Biochemist: The target is acylphosphatase from Actinomycetota: MRRVGVVVRGTVQGVGYRFSLRVVAERAGVSGWVRNRADGSVEAELQGAPSAVDTVLAWMAEGPPGARVDSRDVTDLQPEGTQGFEVR

The starting antibody Fv, numbered sequentially along each chain, is: VH: EVQLVQSGAEVKKPGSSVKVSCKASGGSFDTSYISWVRQAPGQGLEWMGGILPGIGMANYAQKFQGRVTITADESTSTAYMELSSLRSEDTAVYYCARKILGNLKKDFPSWGQGTLVTVSS VL: NFMLTQPHSVSESPGKTVTISCTRSSGSIGSDYVYWYQQRPGSAPTTVIYRDDKRPSGVPDRFSGSIDSSSNSASLTISGLKTEDEADYYCQSYGDIRFGRVFGGGTKLTVL

Backbone model:
């Protein structure tokens, strides 16, 4: 199991980013959550098999149509007992 | 360092199918988005679809929906594009292009060498 | 759904500067990144500009990309033209389908 925190910056709010991420995470079998931050960034935590987390992270660098991702900051976290993927 | 090697040229009859392979080396296959783009003789580039192998997510251009199937085999790092119900206007060079996602400094595709598919009677 | 319109051809003398335009028909050019590809006859395309204005390693700095929101267009500018720059050039952006790509019609650059 691998758990990461991730913050993406750019034109990432108001483009359906959070809901698109939920679809991708669920398809990959990745648990966690996503939220908009007040500074305009999108913050998420991802947990799952290392290859699945890597794939979701790769998608997050692209985002949905209309997104422009300028940066992606990833932090390793200790795994925990979470299930499902929540839009916050 | 990143290389894409495609299968060889094919000659097909109208109504048949073709399956073109694209073997990727260098970089992670699971985090690569692999597109298929074709170019008819003397024409421009036309996107057909693509796949993100790590989650099996394929997307198709509307023009090709129902005729194209794009798959990937993670164990061999190979993507496939199958185009069915071939017509003479499907004669083209078919390219795969790979963008390794997650590295903003190398956020651009590398292209395979192309595969000529000729559809004739 | 939108189109990217490029001039069919442009020509200019060695040592000069050429600009190839790429105009988006609907929606903002700035809503997604623009890429530029060079293609010589019989060869696969290669990337010369990515994410609007960035160059891959090995692409000369005489290639530059820009966005003009007032004309809703992207531009590829090649300064100090060399005969080896003679090629077809395509712009590309992303459409409404996830990871969907929209290509311009292509521009043939002739270096006289």

Structural biologist: All structures and binding effects here are computed predictions, not experimental measurements.

Biochemist: Light-chain Ser31 grazes target Gly66, Ala67 and Arg68. With glycine in place of Ser31, would you expect a stronger or weaker binder?

Structural biologist: Neither; predicted binding is comparable, so the starting design remains the incumbent. Glycine grazes the same residues, suggesting that the serine hydroxyl adds little.

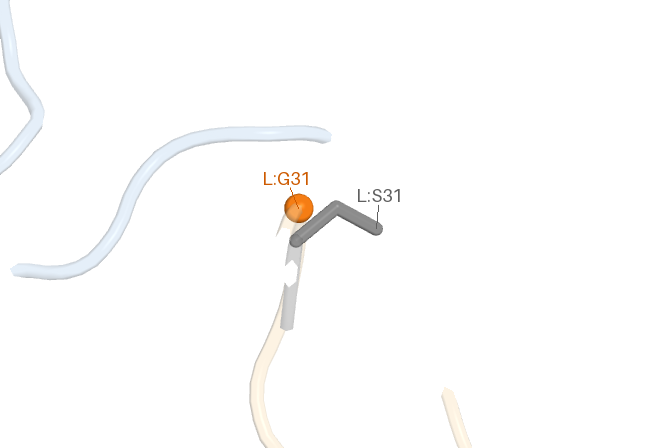
Glycine (orange) in place of light-chain Ser31 (gray), with no target residue (blue in other close-ups) near enough to draw. Here and below, any dashes link polar atoms that lie close in one sampled model; the text follows the consensus of the predictions, so the two can differ.

Biochemist: Light-chain Phe99 rests against target Trp59 and Glu62. Would a variant with tyrosine in place of Phe99 be preferred over the incumbent?

Structural biologist: No; neither is predicted to bind better. Tyrosine makes no lasting target contact, so the phenylalanine's packing may be dispensable.

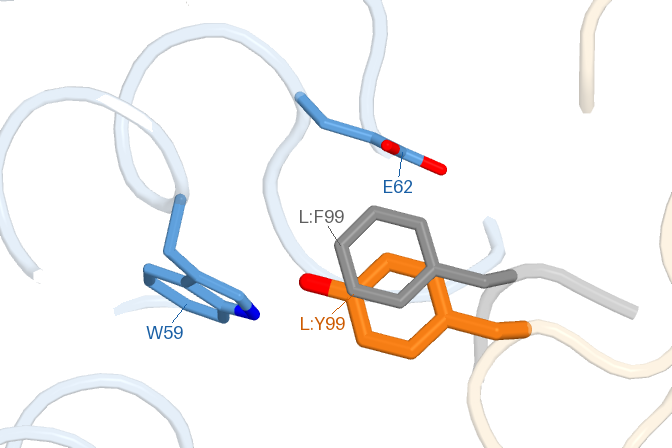
Tyrosine in place of light-chain Phe99, with target Trp59 and Glu62.

Biochemist: Light-chain Gly95 brushes target Pro65. Does isoleucine in place of Gly95 strengthen or weaken the complex?

Structural biologist: It does neither in the model. Isoleucine only skims target Pro64 and Pro65, probably burying too little surface to matter.

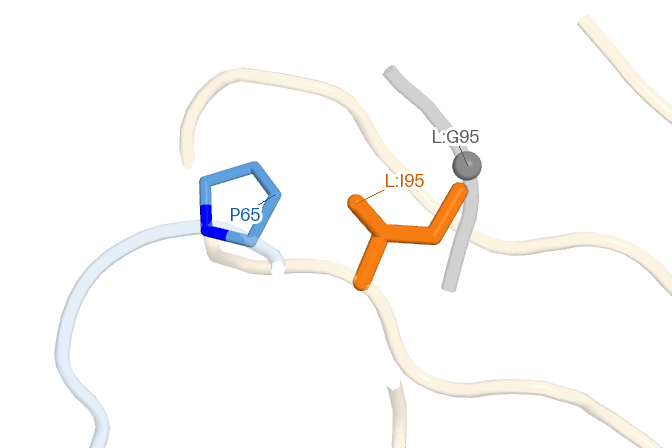
Isoleucine in place of light-chain Gly95, near target Pro65, with the old binder overlaid on the new pose.

Biochemist: Light-chain Tyr94 just reaches target Glu62. How would lysine in place of Tyr94 change engagement?

Structural biologist: It greatly strengthens predicted engagement, and this variant becomes the incumbent. Lysine hydrogen-bonds to the backbone of target Glu62, Pro64 and Ala67. Its flexible side chain likely delivers a positive charge into a cluster of carbonyl oxygens, which tyrosine cannot do. Elsewhere, light-chain Arg101 gains a salt bridge to target Glu62, and heavy-chain Met57 settles against target Val24 and Arg27.

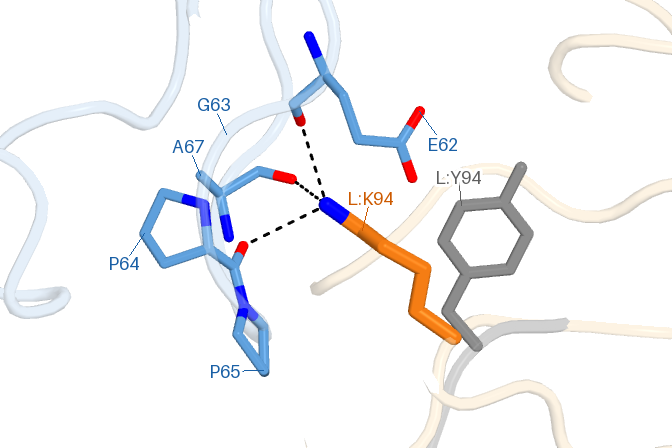
Lysine in place of light-chain Tyr94, with target Glu62, Gly63, Pro64, Pro65 and Ala67.

Biochemist: Heavy-chain Thr31 now lies against target Ala58, and light-chain Phe99 against target Trp59. Tell me whether isoleucine in place of Thr31, with methionine in place of Phe99, favours or disfavours binding.

Structural biologist: The pair is predicted to do neither. Isoleucine contacts target Thr55 as well as Ala58, while methionine finds no stable partner. Both effects could be small, or they could cancel.

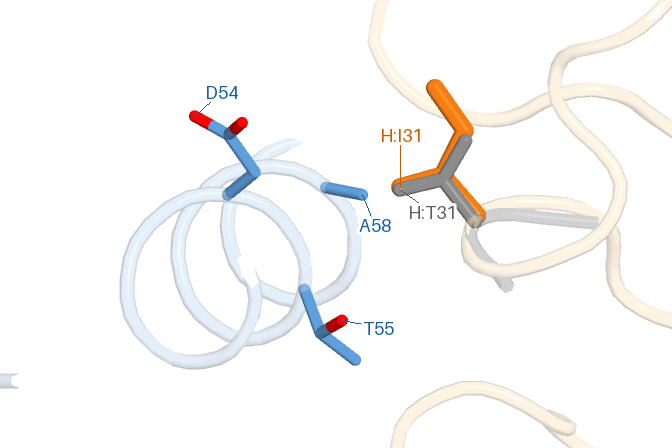
Isoleucine in place of heavy-chain Thr31, with target Asp54, Thr55 and Ala58.

Biochemist: Heavy-chain Ile55 sits against target Val24, Arg27 and Thr55. Would phenylalanine in place of Ile55 give a stronger or weaker binder?

Structural biologist: Neither; modelled binding is much as before. Phenylalanine keeps those neighbours and adds a backbone hydrogen bond to target Arg27, while heavy-chain Met57 leaves target Val24. The ring seems to do roughly the isoleucine's hydrophobic job.

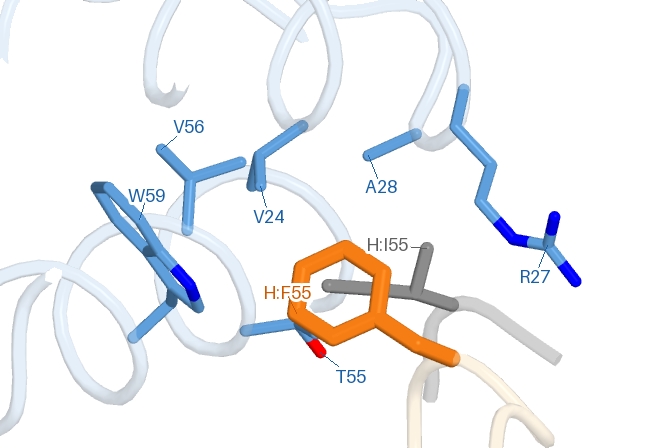
Phenylalanine in place of heavy-chain Ile55, with target residues including Val24, Arg27 and Thr55.

Biochemist: Heavy-chain Gly102 lightly contacts target Ala58, Ala61 and Arg72. Would tyrosine in place of Gly102 be preferred over the incumbent?

Structural biologist: No; the predictions are about level. Tyrosine forms a backbone hydrogen bond to target Arg72, but glycine makes one too in the starting design, so the ring apparently offers little.

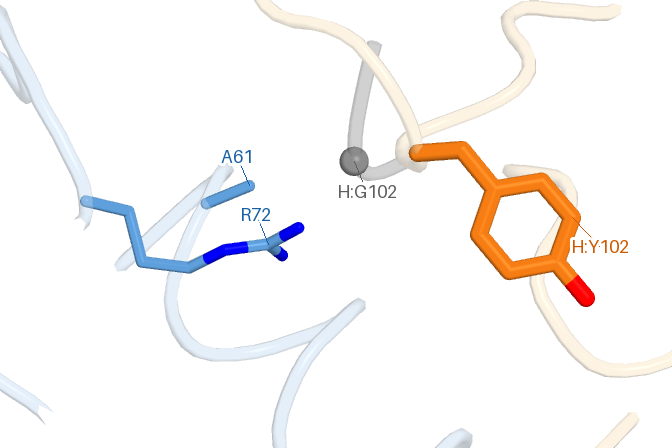
Tyrosine in place of heavy-chain Gly102, with target Ala61 and Arg72.

Biochemist: From those same heavy-chain contacts, does tryptophan in place of Ile55, with phenylalanine in place of Gly102, strengthen or weaken the complex?

Structural biologist: It weakens the modelled complex. Phenylalanine makes the backbone hydrogen bond to target Arg72, and tryptophan keeps target Val24 and Arg27 but loses Thr55. Heavy-chain Met57 and Leu101 also come away from target Val24 and Glu62, respectively. Tryptophan may be too bulky, although neither edit is tested alone.

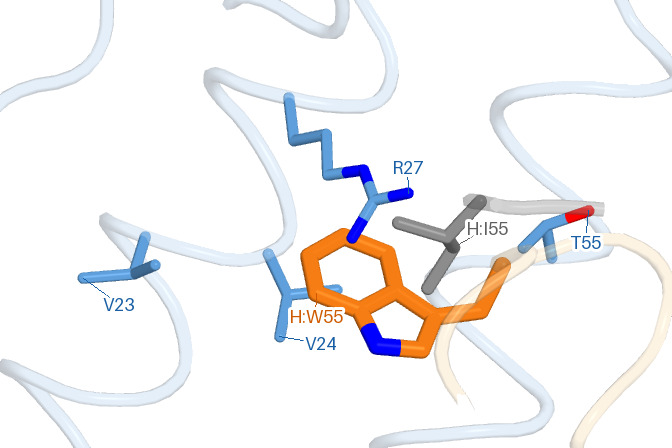
Tryptophan in place of heavy-chain Ile55, with target Val23, Val24, Arg27 and Thr55.

Biochemist: Light-chain Arg51 hydrogen-bonds to the backbone of target Val69. How would serine in place of Arg51 change engagement?

Structural biologist: It leaves predicted engagement essentially unchanged. The shorter serine holds no steady contact, which suggests that this hydrogen bond contributes little.

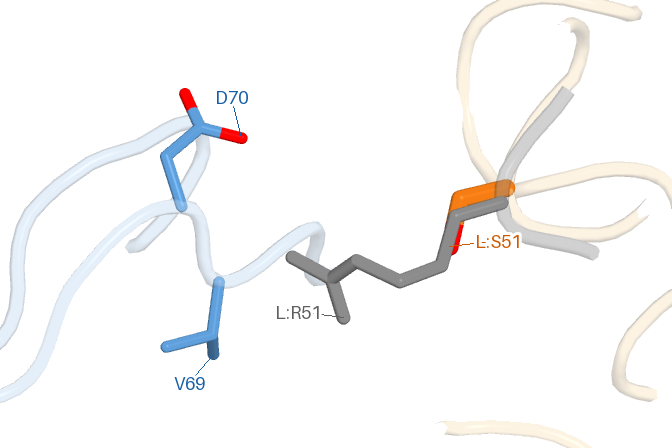
Serine in place of light-chain Arg51, with target Val69 and Asp70.

Biochemist: Heavy-chain Pro109 has no persistent contact with the target. Does tyrosine in place of Pro109 favour or disfavour binding?

Structural biologist: Neither, by the prediction. Tyrosine also fails to engage the target, presumably because the position is too far away.

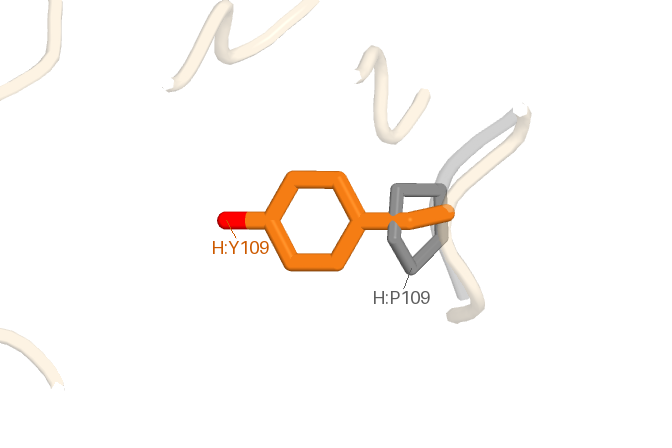
Tyrosine in place of heavy-chain Pro109, with no target residue near enough to draw.

Biochemist: Light-chain Ser31 still skims target Gly66, Ala67 and Arg68. Would asparagine in place of Ser31 make a stronger or weaker binder?

Structural biologist: Neither; expected binding is comparable. Asparagine has the same glancing contacts. Like the glycine variant, it suggests that this position tolerates different small residues.

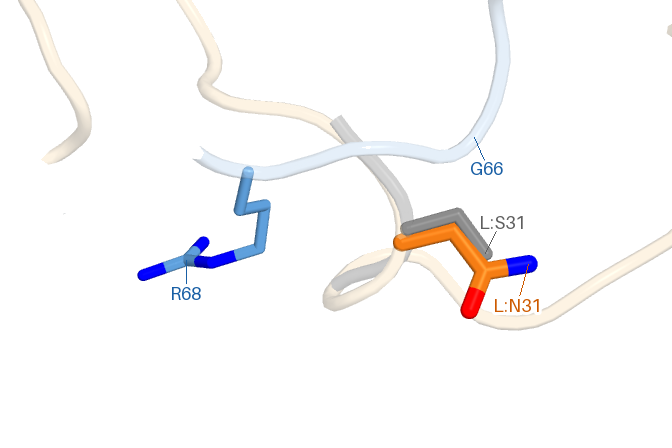
Asparagine in place of light-chain Ser31, with target Gly66 and Arg68.

Biochemist: Light-chain Tyr33 leans on target Arg68 and hydrogen-bonds to Asp70, while light-chain Arg51 bonds to the target's Val69 backbone. Would threonine in place of Tyr33, with lysine in place of Arg51, be preferred?

Structural biologist: No, the incumbent is predicted to bind better. Threonine retains target Arg68 but loses the bond to Asp70, and lysine scarcely reaches Val69. Since serine is tolerated at light-chain position 51, losing the tyrosine is the likelier cause, though this pair cannot prove it.

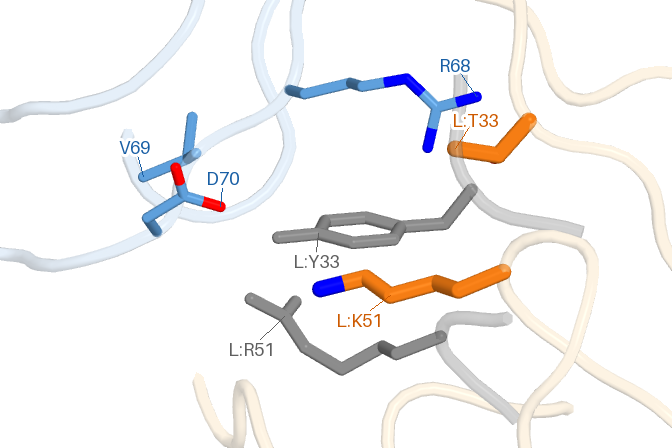
Threonine and lysine in place of light-chain Tyr33 and Arg51, with target Arg68, Val69 and Asp70.

Biochemist: Light-chain Phe99 contacts target Trp59. Does valine in place of Phe99 strengthen or weaken the complex?

Structural biologist: It does neither in the prediction. Valine loses that contact, as tyrosine and methionine do, again implying that the interface depends little on this ring.

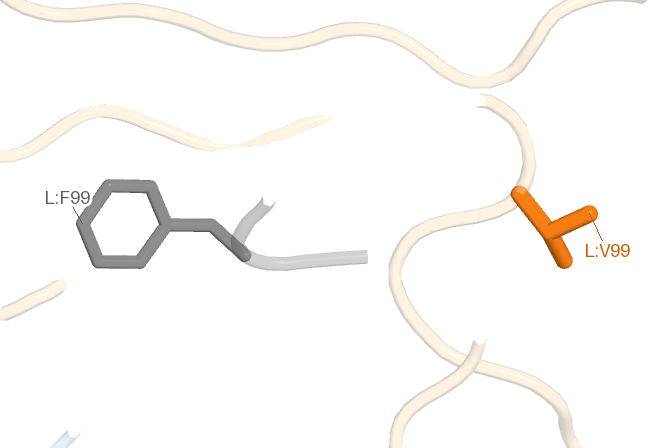
Valine in place of light-chain Phe99, with the old binder overlaid on the new pose and no target residue near enough to draw.

Biochemist: Heavy-chain Ile55 meets target Val24, Arg27 and Thr55, and light-chain Arg101 forms a salt bridge with target Glu62. How would asparagine in place of Ile55, with lysine in place of Arg101, change engagement?

Structural biologist: They greatly weaken predicted engagement. Asparagine keeps target Arg27 and Thr55 and hydrogen-bonds to Arg27, but loses Val24. Lysine gives up the salt bridge. Heavy-chain Met57 and Leu101 also lose their packing against target Val24 and Glu62, respectively. Poorer hydrophobic contact, the missing charge pair, or both could be responsible.

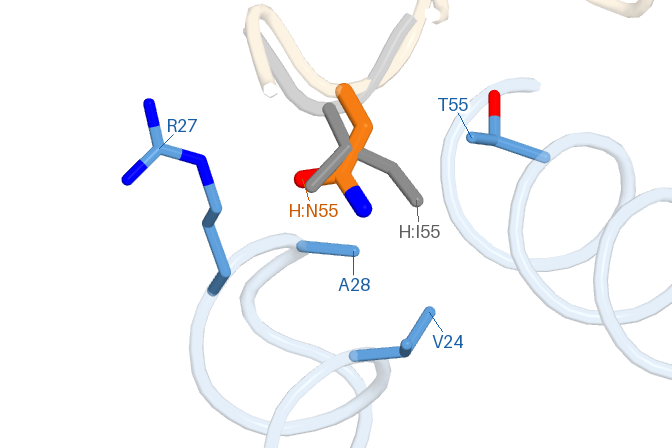
Asparagine in place of heavy-chain Ile55, with target Val24, Arg27, Ala28 and Thr55.

Biochemist: Light-chain Arg98 only brushes target Ser20 and Pro65. Tell me whether methionine in place of Arg98 favours or disfavours binding.

Structural biologist: It strongly favours predicted binding, and joins light-chain Lys94 in the new incumbent. Methionine nestles against target Ser20, and light-chain Tyr33 gains a hydrogen bond to the target's Val69 backbone, although heavy-chain Met57 leaves target Val24. A flexible nonpolar side chain probably fits here without the cost of stripping water from an unpaired charge.

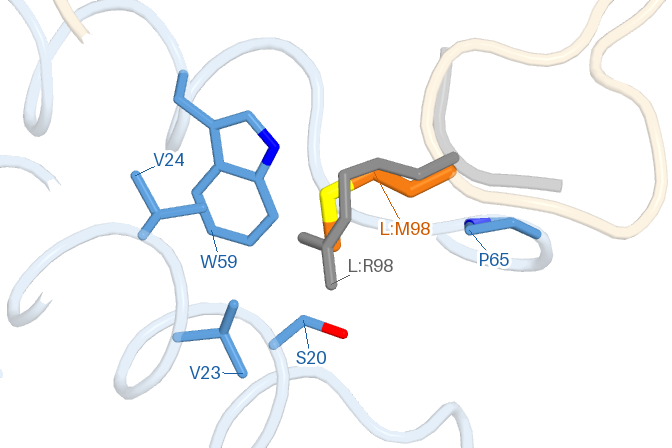
Methionine in place of light-chain Arg98, with target Ser20, Val23, Val24, Trp59 and Pro65.

Biochemist: Light-chain Asp96 grazes target Pro65. With valine in place of Asp96, would you call the binder stronger or weaker?

Structural biologist: Neither; computed binding is similar. Valine's contact with that proline is equally marginal, so swapping charge for hydrophobicity seems to matter little here.

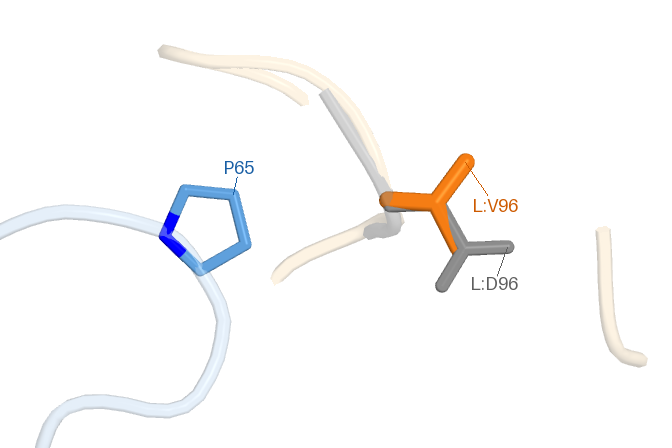
Valine in place of light-chain Asp96, with target Pro65.

Biochemist: Heavy-chain Tyr33 has no lasting target contact, and light-chain Asp32 hydrogen-bonds to the backbone of target Gly66. Would leucine in place of that Tyr33, with asparagine in place of Asp32, be preferred over the incumbent?

Structural biologist: Yes, it is predicted to bind better, and both edits carry forward. Leucine just reaches target Glu62, while asparagine bonds to the target's Ala67 backbone and lies against Arg68. Light-chain Lys94 adds packing against target Pro65 and heavy-chain Met57 regains target Val24, though losses include the salt bridge from heavy-chain Lys99 to target Glu62. A neutral amide, able to donate hydrogen bonds, may suit this loop better than a carboxylate, but the credit cannot be assigned to either edit.

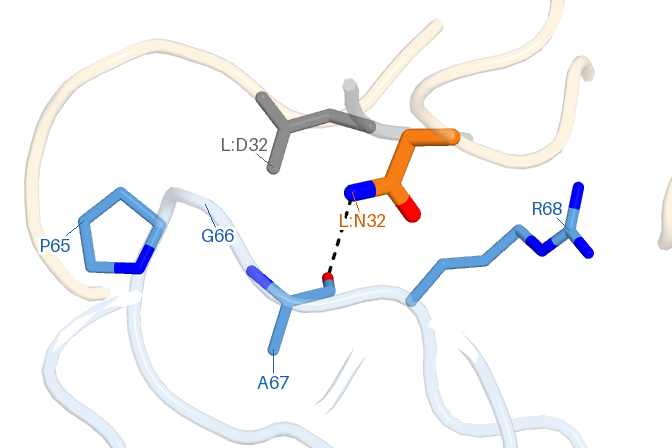
Asparagine in place of light-chain Asp32, with target Pro65, Gly66, Ala67 and Arg68.

Biochemist: Light-chain Tyr33 still engages target Arg68 and Asp70, and light-chain Arg101 pairs with target Glu62. Does arginine in place of Tyr33, with histidine in place of Arg101, strengthen or weaken the complex?

Structural biologist: It weakens the predicted complex. The new arginine forms a salt bridge with target Asp70 but sits against the like-charged Arg68, and histidine loses target Glu62. Light-chain Asn32 also loses its backbone bond to target Ala67, while heavy-chain Lys99 recovers its salt bridge. Charge repulsion and the loss of light-chain Arg101 are both plausible causes.

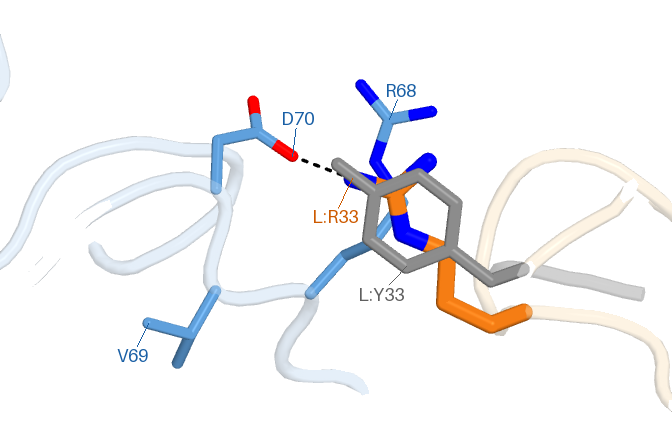
Arginine in place of light-chain Tyr33, with target Arg68, Val69 and Asp70.

Biochemist: Which design comes out best overall?

Structural biologist: The variant with heavy-chain Leu33 and light-chain Asn32, Lys94 and Met98. It has a confidently modelled interface and is predicted to bind far better than the start.

Its sequence is: VH: EVQLVQSGAEVKKPGSSVKVSCKASGGSFDTSLISWVRQAPGQGLEWMGGILPGIGMANYAQKFQGRVTITADESTSTAYMELSSLRSEDTAVYYCARKILGNLKKDFPSWGQGTLVTVSS VL: NFMLTQPHSVSESPGKTVTISCTRSSGSIGSNYVYWYQQRPGSAPTTVIYRDDKRPSGVPDRFSGSIDSSSNSASLTISGLKTEDEADYYCQSKGDIMFGRVFGGGTKLTVL

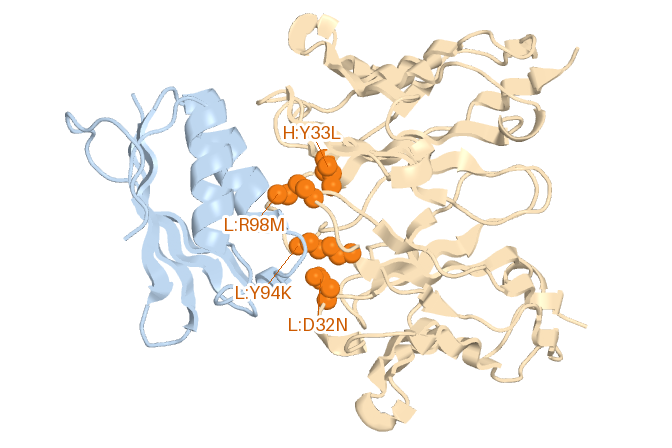
The final complex, with the target pale blue, the binder pale orange and side chains that differ from the start as orange spheres.

Biochemist: What does this target want from a binder?

Structural biologist: The predictions most clearly favour two light-chain residues. Lysine at 94 donates hydrogen bonds to the target backbone between Glu62 and Ala67. Nonpolar methionine at 98 lies, in the final model, against target Trp59, Pro64 and Pro65.

With less certainty, because the evidence comes from paired edits, they favour keeping light-chain Tyr33 across target Arg68 and Asp70, light-chain Arg101 paired with target Glu62, and a hydrophobic isoleucine or phenylalanine at heavy-chain 55, against the target helices bearing Arg27 and Thr55. Light-chain Asn32 and heavy-chain Leu33 are favoured together.

Light-chain positions 31, 95, 96 and 99 and heavy-chain 109 tolerate the edits tried, without benefit. The predictions argue against combinations that put tryptophan or asparagine at heavy-chain 55, shorten light-chain Tyr33 or make it positive, or break the salt bridge from light-chain Arg101.